Designing a minibinder against a DinB superfamily protein

The site on this DinB superfamily protein from Actinomycetes poses a problem of mixed chemistry. Its helices present aromatic rings and histidines, while its loops present prolines, exposed backbone and a run of acidic residues. A binder must cover the nonpolar surfaces without stranding polar groups that would otherwise bond to water.

Target sequence: MADEKSTLLSFLHAQRAVVLAILDGLGEDALATAVLPSGWTPLGMVEHLGYAERHWFQEVVTGTADPVSWPDDDHEPLRTPRSPEVVFAFYREQCRRSDEIFAATPLSAPLKTPTPLTGDLRGVALHMIEETARHAGHLDVARELLDGRTGLGPR

Starting design: SNLTKEEIEELLKIMKKILKEGRKLLKELREGKKEFVKKNKDEKENREVRRAYMVADFALIDFMLAYDDLAAER

Co-folded model of the target and the binder:
Amino acid sequence: MADEKSTLLSFLHAQRAVVLAILDGLGEDALATAVLPSGWTPLGMVEHLGYAERHWFQEVVTGTADPVSWPDDDHEPLRTPRSPEVVFAFYREQCRRSDEIFAATPLSAPLKTPTPLTGDLRGVALHMIEETARHAGHLDVARELLDGRTGLGPR
Amino acid sequence: SNLTKEEIEELLKIMKKILKEGRKLLKELREGKKEFVKKNKDEKENREVRRAYMVADFALIDFMLAYDDLAAER
Repeated sequence: MADEKSTLLSFLHAQRAVVLAILDGLGEDALATAVLPSGWTPLGMVEHLGYAERHWFQEVVTGTADPVSWPDDDHEPLRTPRSPEVVFAFYREQCRRSDEIFAATPLSAPLKTPTPLTGDLRGVALHMIEETARHAGHLDVARELLDGRTGLGPR
Repeated sequence: SNLTKEEIEELLKIMKKILKEGRKLLKELREGKKEFVKKNKDEKENREVRRAYMVADFALIDFMLAYDDLAAER
């Protein structure tokens, strides 16, 4: 069987790729459009996923980043005034930093910042896979409502 | 869901009110957080204040998505 660490990373990469694929081809107006009653936007969801990547790897695993609230300034949670270029670059950069931390850290390594969720990197990685996949599902629903396209295969 | 259509509508009404008031409260609290952190020199305390607001933002996000999920059952 393939190495457990590489398998976990492969699943996380797959979920990140699904998020980006679901949103591929959407213009800036559509990315900033809320189509579900609670008011989140696709771009706001990508920004949230970037902050989740930062939180779990840079705050919880290594303790090298301080907590931030989202949105930090003038926007509501899961909505952002930032451009798609800025938000996608932010998301990709946080993912890159997550991968560096993941590569440098054993799966059983204890966490610098305690959390009731798990005691080690393995649990953090599993949680990020789960969270990214769950939000890919939310984005899939929003994409279908926006223009009828989905990133999900047959059930 | 085991809920009737009427029960779903009643829950959505309650959740909508909670969401509206929660957003208003968090908006007001974020302004206070900005002023506190700007003036406060204790970096450890500022980190804990930011974490508390991050937890509140996570809770609001979860509530928003739960509201959407329930609305889809209508």

The 74-residue binder meets the site with two helices. Each candidate swaps one or two binder residues in the working design, the best found so far. All structures and changes in binding described here come from computation, not experiment.

1. Valine in place of Met64 gives a poorer predicted binder. On the binder's second helix, Met64 lies against the target's Ser38, Trp40 and Leu78, and its backbone hydrogen-bonds to Ser38. The candidate has no reliable modelled pose, but short, branched valine probably cannot span these surfaces as methionine does.

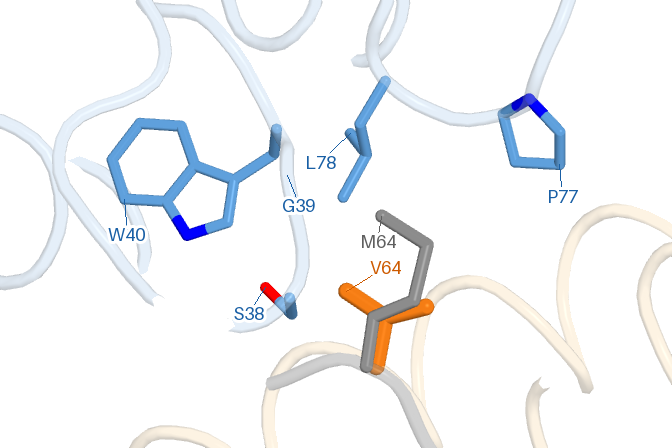
Valine in place of Met64 near the target's Ser38, Trp40 and Leu78, with the old side chain gray, the new one orange and target residues blue. In every panel, a dashed line is a polar contact in that particular model; the discussion ignores those that don't recur across predictions.

2. With leucine in place of Asp68, predicted affinity falls sharply. This second-helix aspartate touches the target's Leu36 and hydrogen-bonds to Trp40 and to both the side chain and backbone of Ser38. The new pose is uncertain, but leucine's side chain cannot accept hydrogen bonds, so it likely leaves these target donors unsatisfied.

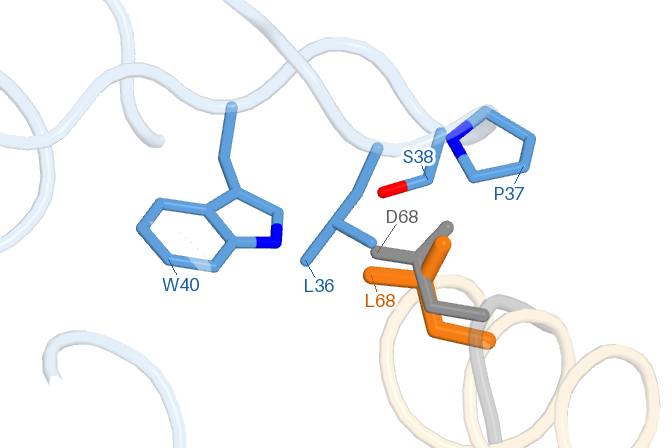
Leucine in place of Asp68, overlaid on the earlier pose beside the target's Leu36, Pro37, Ser38 and Trp40.

3. Serine in place of both Arg51 and Leu60 is predicted to weaken binding. From the second helix, Arg51 rests on the target's Pro67 and Leu60 on its Pro77. Serine offers little surface to a proline ring, which may explain the loss, though the pose is unresolved and neither swap can be singled out.

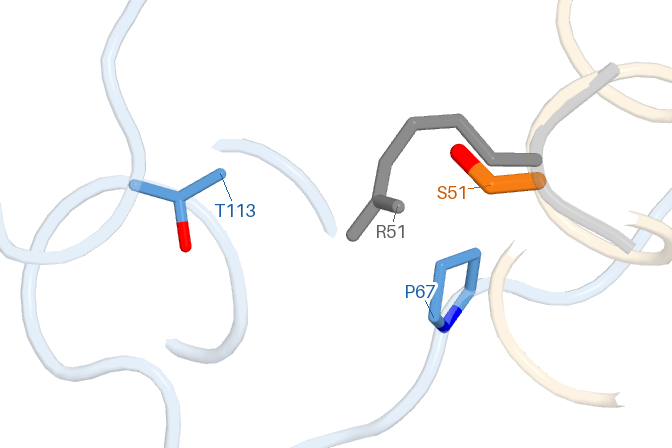
Serine in place of Arg51, overlaid on the earlier pose near the target's Pro67 and Thr113.

4. Tyrosine in place of Met64 is predicted to impair binding, and no dependable pose emerges. A rigid ring may fit poorly among the target's Ser38, Trp40 and Leu78. Since smaller valine also loses ground, the position seems to suit a slender, flexible chain.

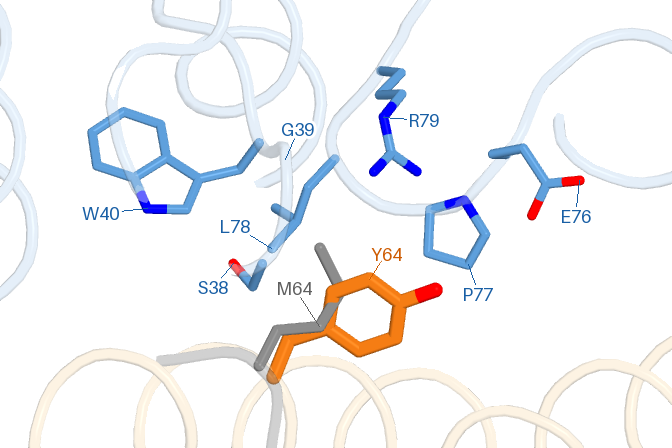
Tyrosine in place of Met64, with the target's Ser38, Trp40, Pro77 and Leu78.

5. Tryptophan in place of Asp62, with histidine in place of Leu65, makes a poorer predicted binder. On the second helix, Asp62 only grazes the target's Arg134, whereas Leu65 sits against Trp40, Met45 and His138. The pair removes a negative charge near an arginine and puts a polar ring on a largely nonpolar patch. Either could be responsible, and the candidate cannot be placed with confidence.

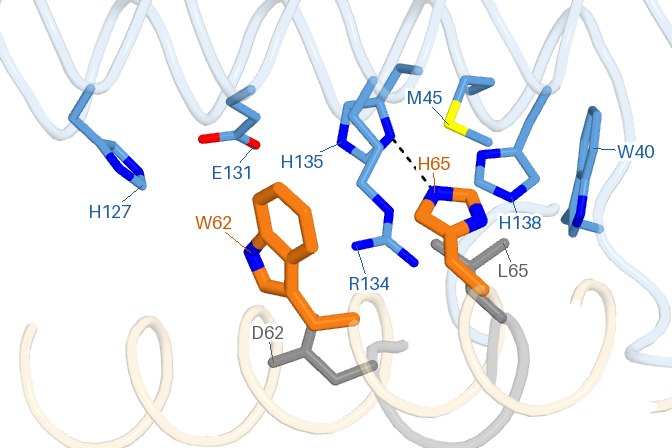
Histidine in place of Leu65 and tryptophan in place of Asp62, near the target's Trp40, Met45, Arg134 and His138.

6. Predicted affinity falls with asparagine in place of Tyr67. Near the end of the second helix, the tyrosine covers the target's Pro37 and Ser38. Aromatic rings pack well on proline, and a small amide probably cannot supply the same surface, although the new contacts are uncertain.

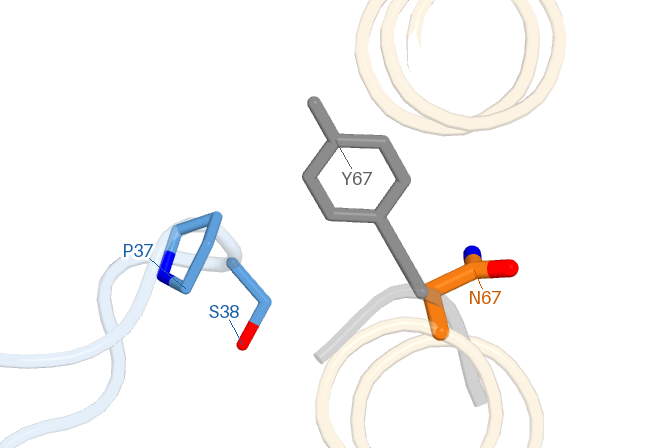
Asparagine in place of Tyr67, beside the target's Pro37 and Ser38.

7. Arginine in place of Lys33, together with leucine in place of Asp68, is predicted to weaken binding greatly. Lys33, on the first helix, hydrogen-bonds to the target's Ser69 and forms a salt bridge with its Asp72. Arginine keeps the charge, but there is no trustworthy pose to show whether it keeps the contacts. Leucine at 68 causes a large loss alone and could account for the result.

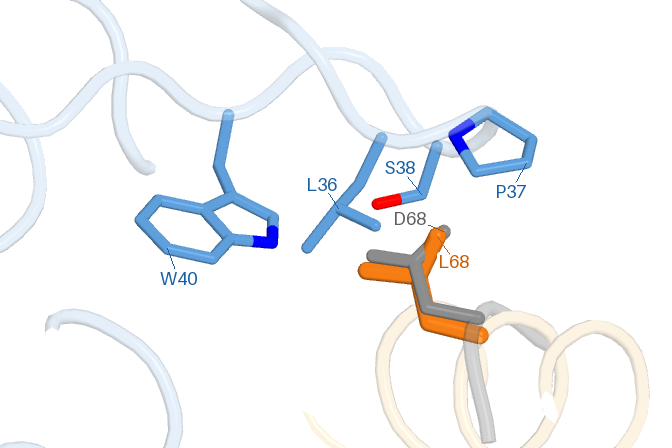
Leucine in place of Asp68, superimposed on the earlier pose with the target's Leu36, Pro37, Ser38 and Trp40.

8. Histidine in place of Tyr53 and phenylalanine in place of Met54 together give a poorer predicted binder. In the middle of the second helix, Tyr53 just brushes the target's Ser69, while Met54 packs against His55, Val68 and Trp70. Both swaps reshape this surface, but without a settled pose the contacts do not explain the loss or say which swap causes it.

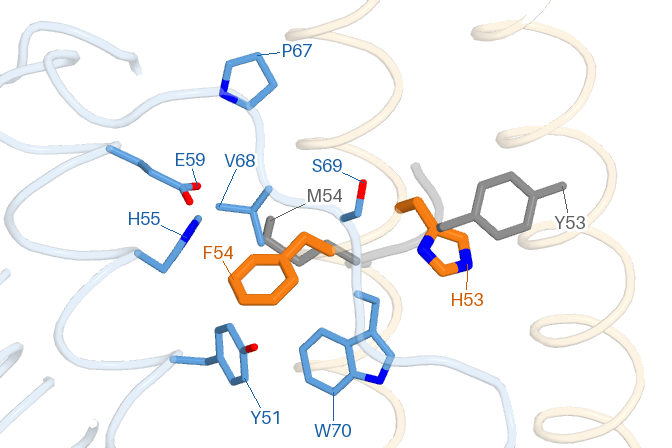
Phenylalanine in place of Met54 and histidine in place of Tyr53, near the target's His55, Val68, Ser69 and Trp70.

9. With methionine in place of Lys34 and glutamate in place of Leu60, predicted affinity falls steeply. Lys34, on the first helix, pairs with the target's Asp74, and Leu60 lies on its Pro77. The pose is in doubt, but removing a positive charge and adding a negative one may both be unfavorable beside this acidic loop.

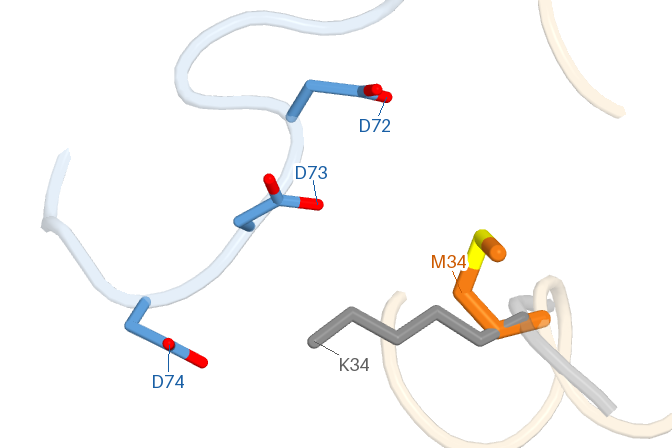
Methionine in place of Lys34, overlaid on the earlier pose beside the target's Asp72, Asp73 and Asp74.

10. Glutamate in place of Met54, with glutamine in place of Leu65, yields a much poorer predicted binder, again without a reliable pose. Nonpolar side chains become polar at two packing sites, one against the target's Val68 and Trp70, the other against its Trp40 and Met45. The cost of stripping water from either new group is a plausible cause. The starting design remains the working design.

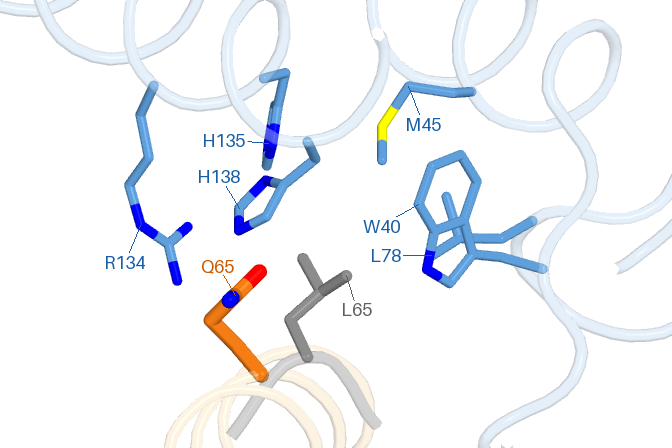
Glutamine in place of Leu65, overlaid on the earlier pose near the target's Trp40, Met45 and His138.

11. Alanine in place of Arg30 is predicted to strengthen binding greatly. From the first helix, the arginine only skims the target's Trp70, Pro71, His75 and Pro77, and alanine makes no lasting contact. The gains lie elsewhere: the binder's Leu26 meets the target's Pro77, its Tyr53 meets Trp70, and its Asp57 hydrogen-bonds to His75. The binder's Arg23 loses a salt bridge to the target's Glu76, and its Arg50 leaves Pro67. Removing a long side chain may let this loop settle differently against the binder. The candidate becomes the working design.

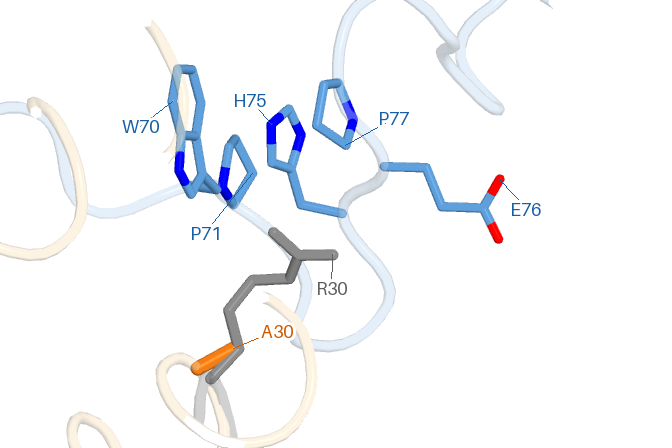
Alanine in place of Arg30, near the target's Trp70, Pro71, His75 and Pro77.

12. Tryptophan in place of Met54 leaves predicted affinity about the same. In the working design, methionine touches the target's His55, Pro67 and Val68. Tryptophan instead packs on Tyr51, Val68 and Pro71 and hydrogen-bonds to the Val68 backbone. The binder's Arg50 regains the target's Pro67, but its Tyr53 and Asp57 lose their hold on Trp70. Gains and losses appear to cancel, and since a large ring fits here, bulk alone is unlikely to explain candidate 8. Methionine is retained.

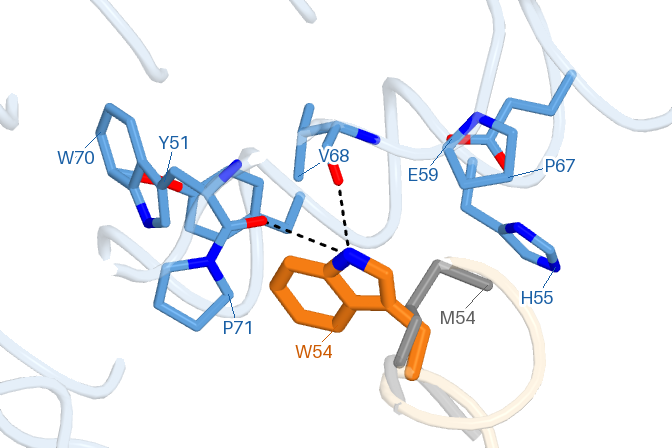
Tryptophan in place of Met54, with the target's Tyr51, His55, Pro67, Val68 and Pro71.

13. Glutamine in place of Leu19, with isoleucine in place of Asp68, is predicted to impair binding severely. Leu19, on the first helix, touches the target's Ser38, which also hydrogen-bonds to the binder's Asp68. No firm pose is found. Isoleucine, like leucine, cannot make the aspartate's hydrogen bonds, which is the likely explanation, though the glutamine may contribute.

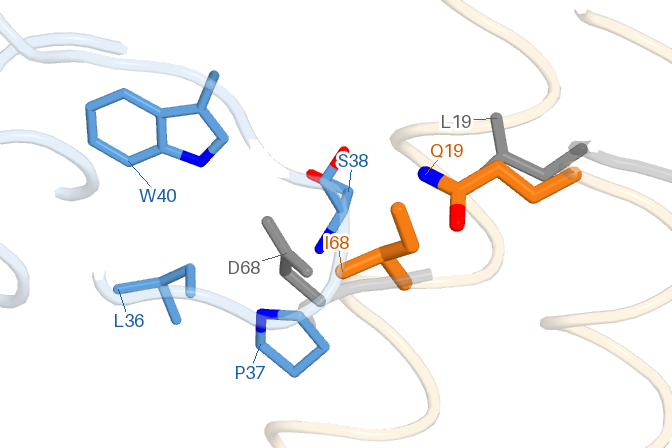
Isoleucine in place of Asp68 and glutamine in place of Leu19, overlaid on the earlier pose by the target's Leu36, Pro37, Ser38 and Trp40.

14. With arginine in place of Ala30 and lysine in place of Asp57, predicted affinity rises. Asp57, on the second helix, packs on the target's Trp70 and Pro77 and hydrogen-bonds to His75. Lysine keeps Pro77 and donates a hydrogen bond to the Asp72 backbone. Where alanine made no steady contact, the restored Arg30 now lies on the target's Asp73 and bonds to the His75 backbone. The binder's Lys33 and Arg47 gain salt bridges to the target's Asp72 and Glu59, while its Lys34 loses one to Asp73. The target's Pro67 exchanges the binder's Arg47 and Arg51 for Arg50. Added positive charge probably suits the acidic loop, and arginine at 30 is evidently acceptable once lysine occupies 57. Both swaps pass into the working design.

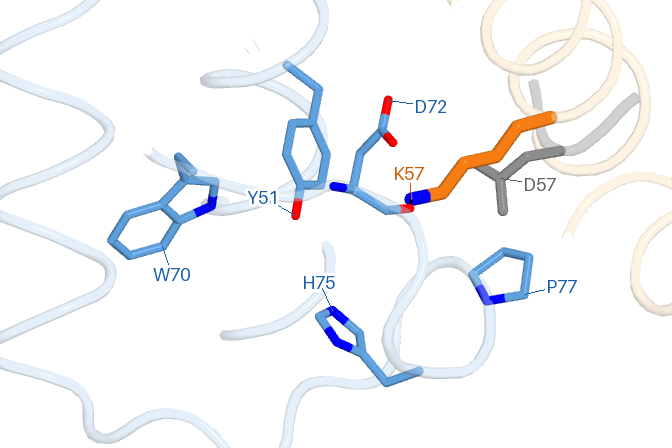
Lysine in place of Asp57, near the target's Trp70, Asp72, His75 and Pro77.

15. Glutamine in place of Leu60, with alanine in place of Tyr67, makes a far poorer predicted binder. Leucine now only grazes the target's Pro77, as does glutamine. Alanine gives up the tyrosine's packing on the target's Pro37, and the binder's Arg23 loses its hydrogen bond to the Ser38 backbone. The contacts and candidate 6 both point to the missing ring, although a contribution from position 60 cannot be excluded.

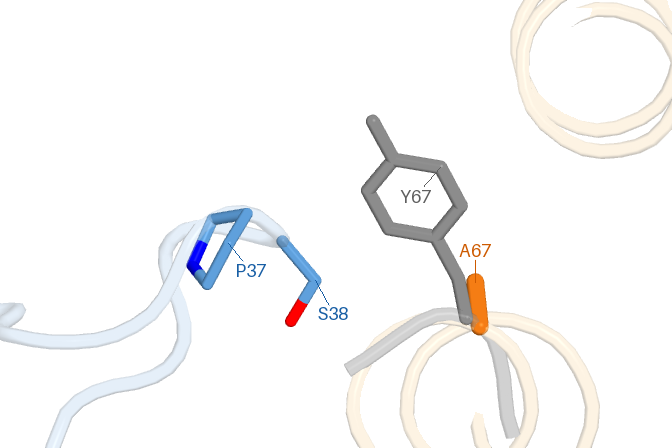
Alanine in place of Tyr67, beside the target's Pro37 and Ser38.

16. Alanine in place of Leu65 is predicted to weaken binding markedly. Leucine packs on the target's Trp40, Met45 and His138, whereas alanine scarcely reaches Arg134, His135 and His138. The salt bridge to the target's Arg134 passes from the binder's Asp62 to its Asp69, and its Lys57 and Tyr67 gain contacts with the target's Asp73 and Ser38. These evidently do not make up for the vacated space. A need for nonpolar bulk here would also fit the paired swaps to histidine and glutamine.

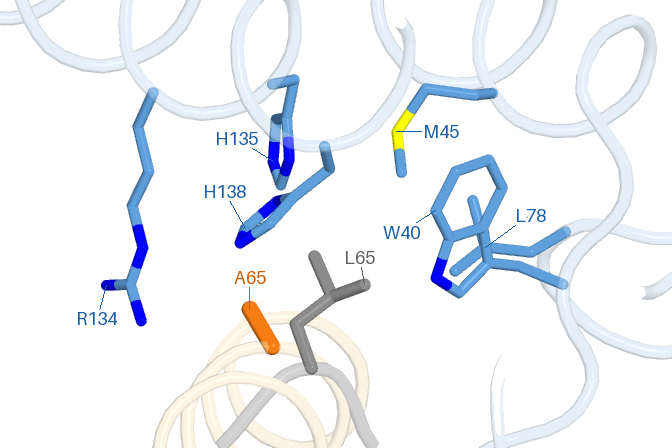
Alanine in place of Leu65, near the target's Trp40, Met45, Arg134, His135 and His138.

The best design is candidate 14, a far better predicted binder than the start, with a confidently modelled interface. Because Arg30 is removed and then restored, the two differ only by lysine in place of Asp57, so that swap accounts for the overall gain.

Final design: SNLTKEEIEELLKIMKKILKEGRKLLKELREGKKEFVKKNKDEKENREVRRAYMVAKFALIDFMLAYDDLAAER

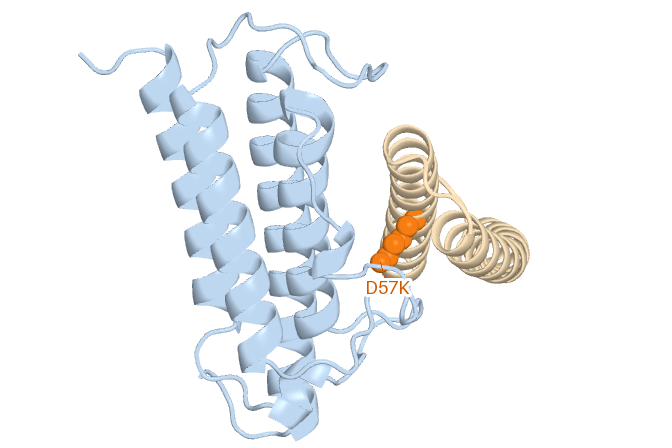
The final complex, with the target pale blue, the binder pale orange and the changed side chain, Lys57, as orange spheres.

Against this target, the predictions favor a second helix that combines nonpolar packing with well-placed polar groups. Binder position 68 wants a hydrogen-bond acceptor such as aspartate for the target's Ser38 and Trp40. Position 65 wants leucine-sized nonpolar bulk against Trp40, Met45 and His138, position 64 a flexible methionine against Ser38 and Leu78, and position 67 an aromatic ring on Pro37. Position 54 accepts methionine or tryptophan. The binder's Phe58 and Ile61 also pack around the target's His48, though neither is varied here.

Facing the target's acidic loop from Asp72 to Glu76, the predictions favor lysine over aspartate at binder position 57, with the binder's Arg30, Lys33 and Lys34 alongside. The changes to avoid are an aliphatic side chain at 68, a small one at 65 or 67, and valine or tyrosine at 64. Polar replacements for the binder's Leu60 and Leu65 also look unfavorable, although that evidence comes only from paired swaps.